Client: A glutamine in one of the target's loops meets both CDR1 and CDR3 of my nanobody, and I want to understand the site around it. The target is a DUF6916 domain-containing protein from Gammaproteobacteria, possibly just one domain of it.

Target sequence: MDSYNFRNLTSIIGEKITVTDKQGNQVQLTLSSVTKNKIDGEQWEAFTASYIGSDGFHIPQGTYSFKHELFGEKQLFLVPNSQTSYETVVTRERANLAEA

Starting nanobody: QVQLVETGGGLVQAGGSLRLSCAASGNIFGIKTMGWYRQAPGKQRELVAAITSGGYANYADSVQGRFTISRDNAKNAVYLQMNSLTPEDTAVYFCNALQVLYYPPGGLYEYWGQGTQVTVSS

Backbone model:
Amino acid sequence: MDSYNFRNLTSIIGEKITVTDKQGNQVQLTLSSVTKNKIDGEQWEAFTASYIGSDGFHIPQGTYSFKHELFGEKQLFLVPNSQTSYETVVTRERANLAEA
Amino acid sequence: QVQLVETGGGLVQAGGSLRLSCAASGNIFGIKTMGWYRQAPGKQRELVAAITSGGYANYADSVQGRFTISRDNAKNAVYLQMNSLTPEDTAVYFCNALQVLYYPPGGLYEYWGQGTQVTVSS
């Protein structure tokens, strides 16, 4: 039961997500889109969330705390694609795999 | 599986230049960020420069203006031009690449080269 999921994120597109590093520095990213990845299906939950920051900062790749009221706090690996654009990639096995 | 091979390290006098090269081979689909880290004796590994899939480069403060990272996506290679070298730049330099895969086992994978020694004499 992970609240950082495709449906929840889709419902908050356009909202700000607080991203915090290990030193406690915080910035906000705007969730710009959520896309199911090709392996998403009965066995795998898989999606990519895209985020936009600002010209005032750049976040290097790494693991950060992502916070939003809807999903709480989640540790996620952040992939930078440009100065201001980023993504997170979730791939996790669904609980019912043993019956497949 | 991605293999990273660094070349271009060596011994150089202070004020000199070196150019590091790193080529990725193997299953190179999905490579995103590439970059260079370095580790001097007794110190933690630190970022030197990274370049995103979109071409944005960022640098450690200590090398800003002296080092230039560049990328050849057709060759899956990343380069580090190092100018105005000082003894404080002496370290093992490691190539780094981040891969994103969308099919099983899927997810994020980080790869490291074996490292190449850069020694700057006074």

Consultant: That glutamine is Q61, numbering each chain sequentially rather than by an antibody scheme. The nanobody also covers the target's hydrophobic strand residues F77, V79 and V89, and reaches loops around I39, H58 and N81. Every structure and outcome here is computed, so any statement about binding is a prediction, not a measurement. Each round is compared with the baseline, the best design so far.

Client: What does T33→S do in CDR1?

Consultant: It ranks far worse. The binder's T33 rests against the target's Q61, whereas the serine variant has no reliable pose. Only a methyl group is removed, so threonine's branched shape probably matters.

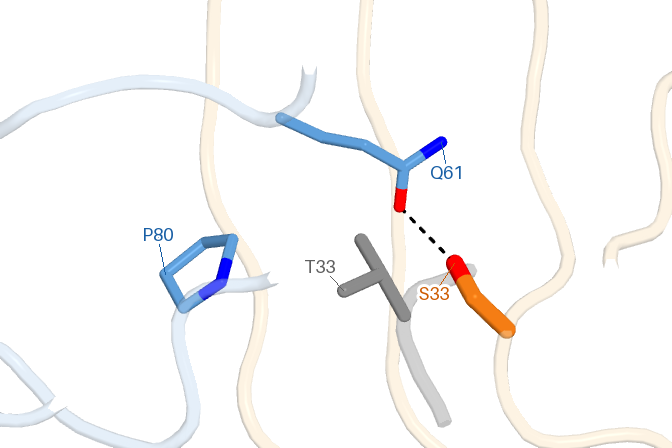
T33→S near the target's Q61 and P80, with the old side chain gray, the new one orange and target residues blue. Each close-up shows one of several predicted models, with close polar atoms joined by dashes; only those that persist from model to model count as bonds in the text.

Client: And T52→V/L108→I?

Consultant: That is a large predicted gain, and the pair enters the baseline. In CDR2, valine keeps threonine's packing on the target's P80 and N81, giving up S82 and a hydrogen bond to N81's backbone. In CDR3, isoleucine retains the target's F77 and V79 and reaches V89, which the binder's V100 releases. Better hydrophobic fit may outweigh the lost bond, but neither mutation can be credited alone.

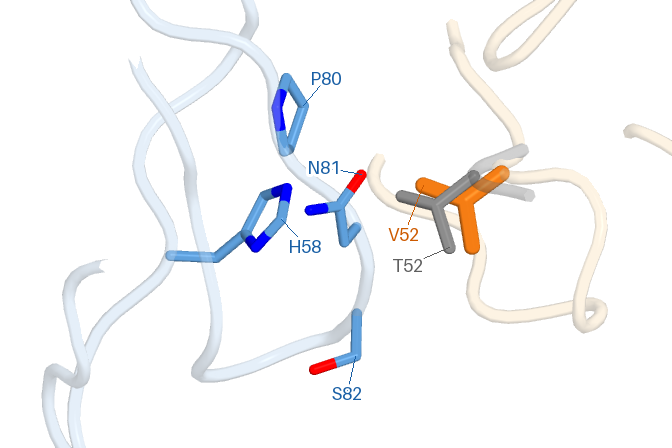
T52→V beside the target's H58, P80, N81 and S82.

Client: What about N58→Q in CDR2?

Consultant: Computed binding goes down. Both amides touch the target's H58, but the binder's T33 loses its P80 contact and the hydrogen bond it makes to Q61 in this baseline. The longer side chain may nudge the binder out of position.

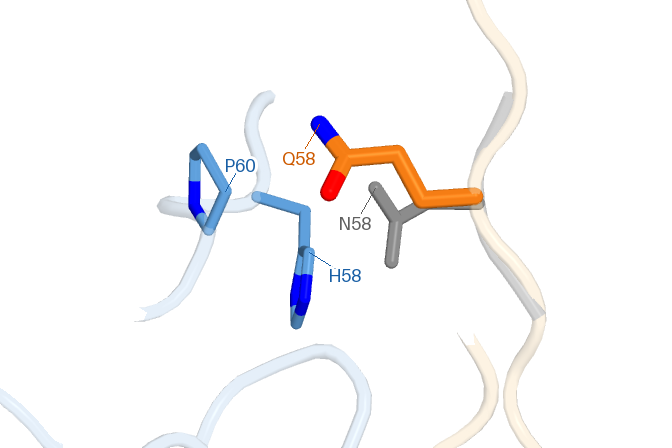
N58→Q beside the target's H58 and P60.

Client: How does Y56→N fare nearby?

Consultant: The modelled interface deteriorates sharply. Tyrosine spans the target's H58, S82 and Q83, while asparagine reaches only S82. The binder's N58 gains a hydrogen bond to H58, but T33 again loses Q61 and P80. A small amide apparently cannot replace the ring's broad surface.

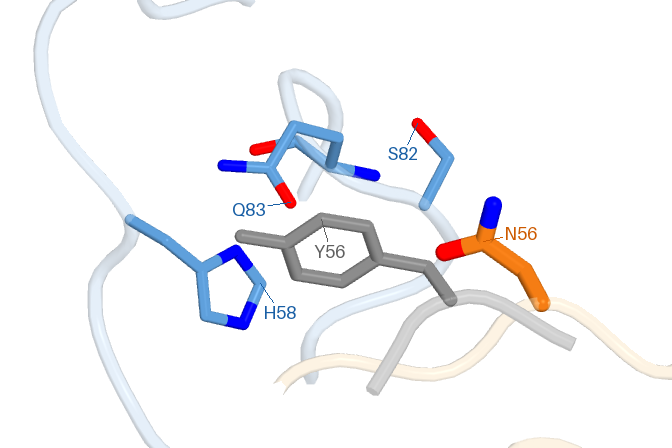
Y56→N with the target's H58, S82 and Q83.

Client: What happens with L98→I in CDR3?

Consultant: It ranks better and joins the baseline. Isoleucine stays on the target's F77 and V79 but leaves Q61. That glutamine gains a hydrogen bond from the binder's framework Y37 and loses one from E110, while T33 comes off P80. Branching nearer the backbone may let these neighbors settle more favorably.

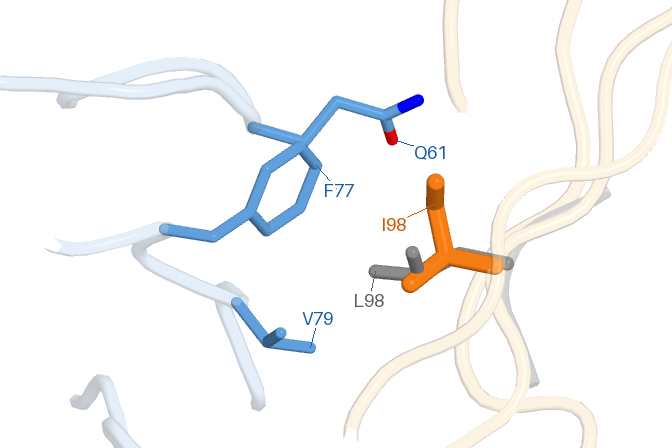
L98→I with the target's Q61, F77 and V79.

Client: And Y56→H/I108→V?

Consultant: Together they bring a large predicted loss. Histidine keeps tyrosine's partners and adds a hydrogen bond to the target's Q83, and valine still touches F77, V79 and V89. The binder's T33 regains P80, but Y37 loses its bond to Q61. The contacts hardly explain so large a drop, though both smaller side chains may fill space less well.

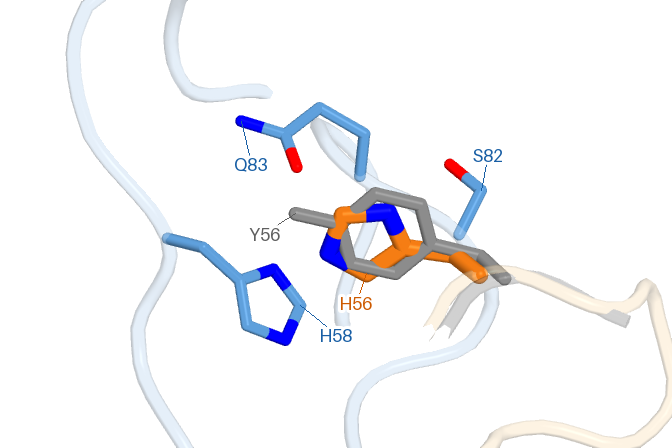
Y56→H with the target's H58, S82 and Q83.

Client: What comes of K32→W/P104→M?

Consultant: Computed binding falls steeply. Tryptophan in CDR1 touches the target's V79 and V89 but sacrifices lysine's salt bridge to E87. Methionine in CDR3 lacks proline's steady contact with the target's I39, and the binder's V100 leaves V79. The lost charge pair is a plausible cause, though the mutations are not separated.

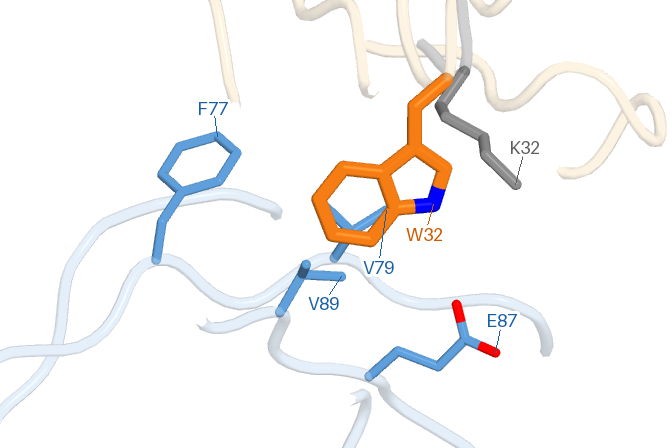
K32→W near the target's F77, V79, E87 and V89, with the old binder laid onto the new pose.

Client: What does T33→Q do?

Consultant: It is predicted to destabilize the complex greatly. Threonine hydrogen-bonds to the target's Q61, but the glutamine variant cannot be placed with confidence. Since serine also fares badly, polarity alone seems insufficient.

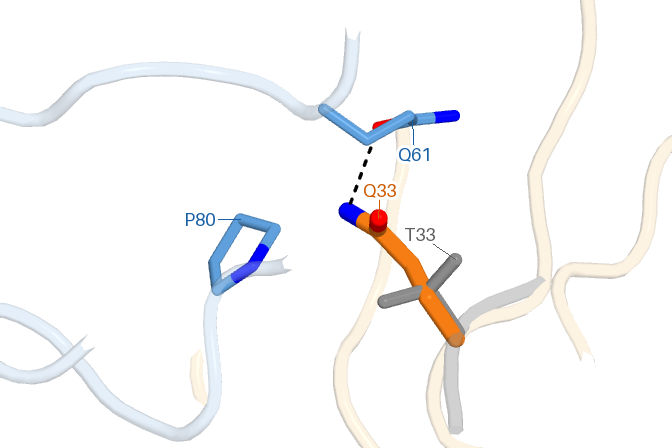
T33→Q beside the target's Q61 and P80.

Client: And N96→R/I108→A in CDR3?

Consultant: The pair ranks far worse, with no dependable pose. The baseline's N96 hydrogen-bonds to the target's Q61, and I108 covers F77, V79 and V89. Arginine could crowd the first spot and alanine leave the second bare, so either might be responsible.

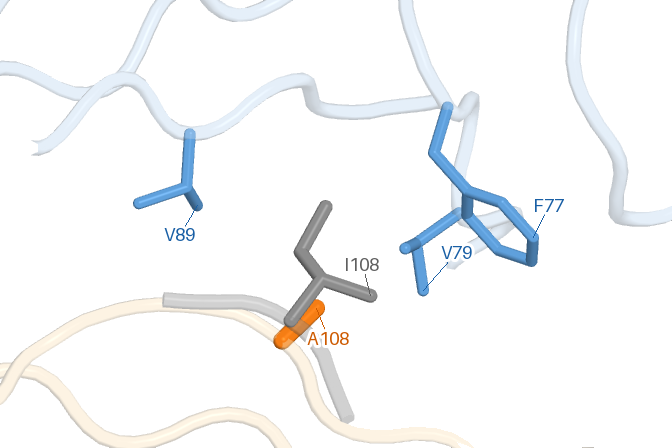
I108→A near the target's F77, V79 and V89, with the variant laid onto the baseline pose.

Client: How about K32→P/Y103→A?

Consultant: The predicted loss is large, and the binder's placement becomes uncertain. Proline cannot make lysine's salt bridge to the target's E87, and alanine removes the ring lying against the target's K38. Their separate costs are unknown.

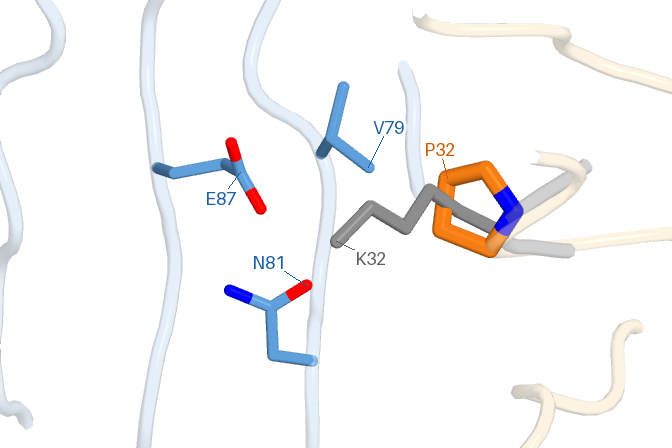
K32→P near the target's V79, N81 and E87, with the variant laid onto the baseline pose.

Client: What is the outcome of T33→L/V100→M?

Consultant: The modelled interface deteriorates severely, leaving no trustworthy pose. Leucine lacks the hydroxyl that threonine offers the target's Q61, and methionine puts a longer chain where valine meets V79. The result fits the sensitivity of binder position 33, without clearing the methionine.

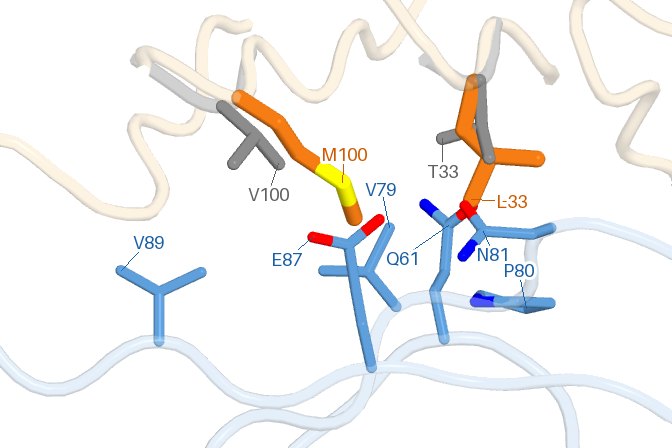
T33→L/V100→M near the target's Q61, V79, P80, N81, E87 and V89, with the variant laid onto the baseline pose.

Client: And N96→P?

Consultant: Computed binding drops heavily, and no convincing pose emerges. Proline has no amide side chain to bond with the target's Q61, and it may also distort the base of CDR3.

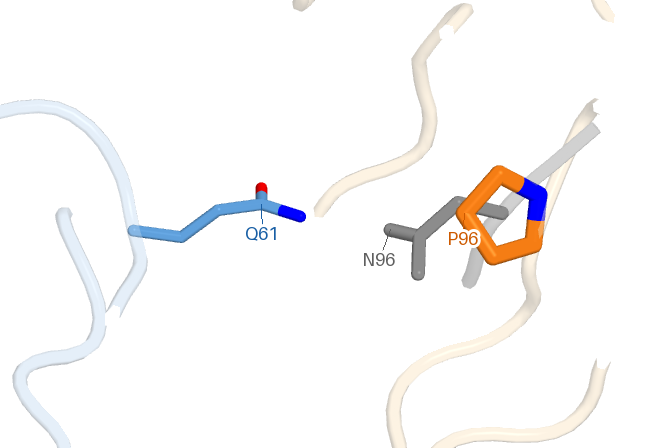
N96→P near the target's Q61, with the variant laid onto the baseline pose.

Client: What about P104→S?

Consultant: The modelled interface improves, so serine is carried forward. Proline sits against the target's I39, while serine only grazes I39 and T91. Its neighbors do more: the binder's P105 now meets I39, and Y102 gains a backbone hydrogen bond to I39 and contact with T48. A small, flexible residue probably lets the loop settle closer.

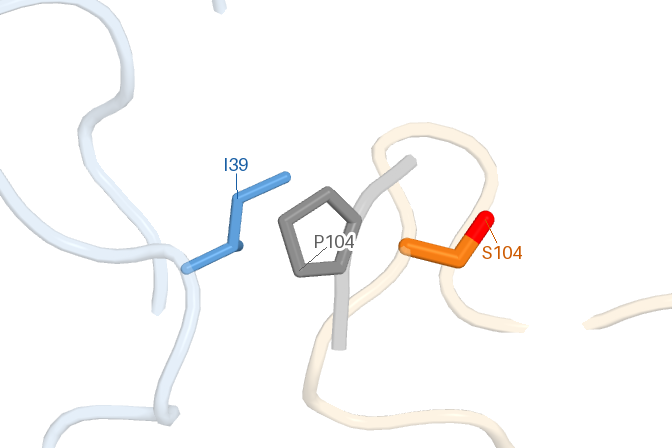
P104→S beside the target's I39.

Client: How does T33→G/I98→L compare?

Consultant: It ranks worse. Glycine loses threonine's hydrogen bond to the target's Q61, while leucine touches Q61, F77 and V79, as isoleucine does in this baseline. The binder's E110 replaces Y37 in bonding to Q61 and also meets F77. That swap reverses the one seen with L98→I, but glycine may share the blame.

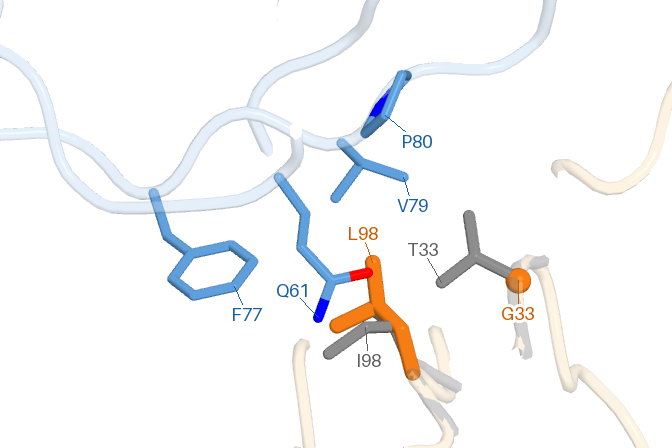
T33→G/I98→L with the target's Q61, F77, V79 and P80.

Client: What does Y103→L do?

Consultant: It is predicted to destabilize the complex severely. Tyrosine lies against the target's K38, and with leucine the pose is no longer reliable. An aromatic face can pair with lysine's chain and charge, which may be what leucine lacks.

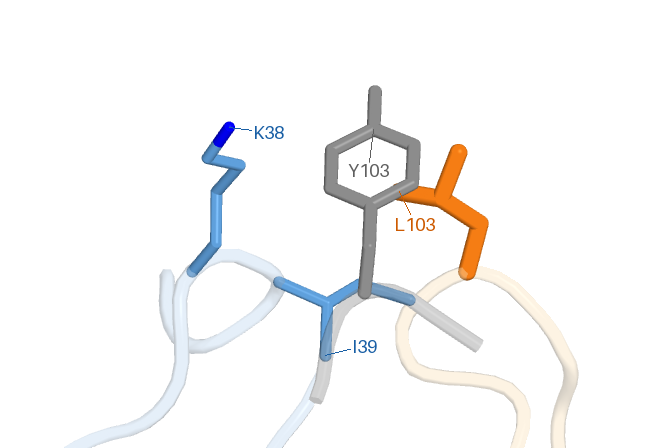
Y103→L beside the target's K38 and I39.

Client: And S104→W?

Consultant: That gives a predicted loss. Tryptophan makes fuller contact with the target's I39 than serine does, but the binder's Y102 loses its backbone bond there, and P105 leaves I39 and W44. Bulk here seems to displace more useful neighbors.

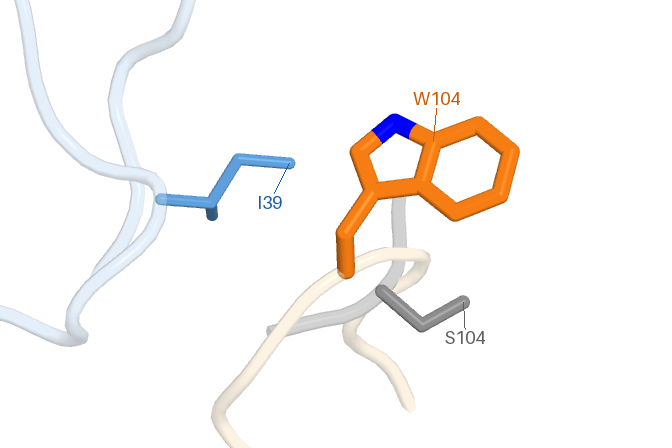
S104→W beside the target's I39.

Client: What happens with Y103→E?

Consultant: It ranks far worse. Glutamate still touches the target's K38, but no salt bridge appears. The binder's Y102 gains packing on E87 yet loses its backbone bond to I39, while Y37 and N58 lose their bonds to the target's Q61 and H58. As with leucine, the ring seems to be what is missed.

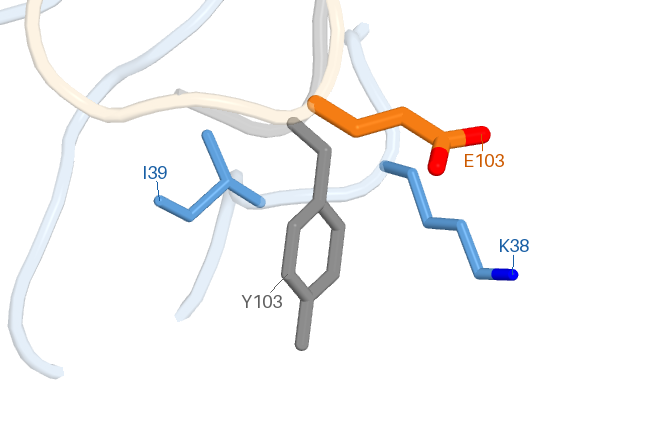
Y103→E beside the target's K38 and I39.

Client: Which design is best overall?

Consultant: The one carrying T52→V/L98→I/P104→S/L108→I, which ranks far better than the start and has a confidently predicted interface.

Its sequence: QVQLVETGGGLVQAGGSLRLSCAASGNIFGIKTMGWYRQAPGKQRELVAAIVSGGYANYADSVQGRFTISRDNAKNAVYLQMNSLTPEDTAVYFCNAIQVLYYSPGGIYEYWGQGTQVTVSS

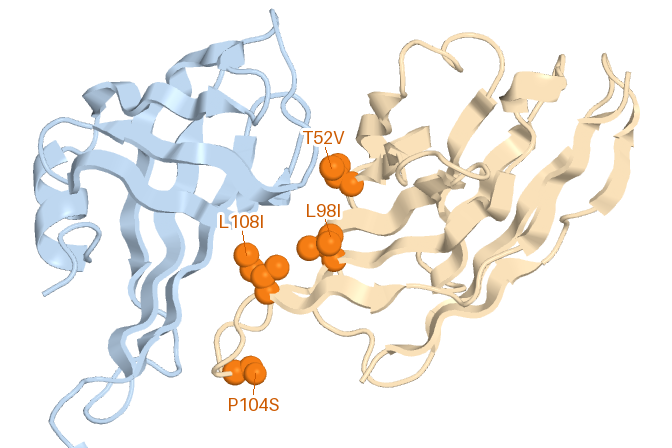
The whole final complex, with the target pale blue, the binder pale orange and side chains that differ from the start as orange spheres.

Client: So what does this target want from a binder?

Consultant: The predictions favor surrounding the target's Q61 with hydrogen-bond partners: the binder's T33, Y37 and N96. They favor branched hydrophobic side chains, I98, V100 and I108, over the target's F77, V79 and V89, with V52 against P80 and N81, although V52 and I108 are supported only as a pair.

At the edges, the favored binder has Y56 across the target's H58, S82 and Q83, the short amide N58 against H58, Y103 on K38, and K32 paired with E87. A small residue at binder position 104 appears to let Y102 and P105 engage the target's I39 loop.

The predictions argue against replacing T33 or N96, trading Y56 or Y103 for nonaromatic residues, lengthening N58, or adding bulk at 104. Removing K32's charge or shrinking I108 also looks unfavorable, but that evidence comes only from paired mutations.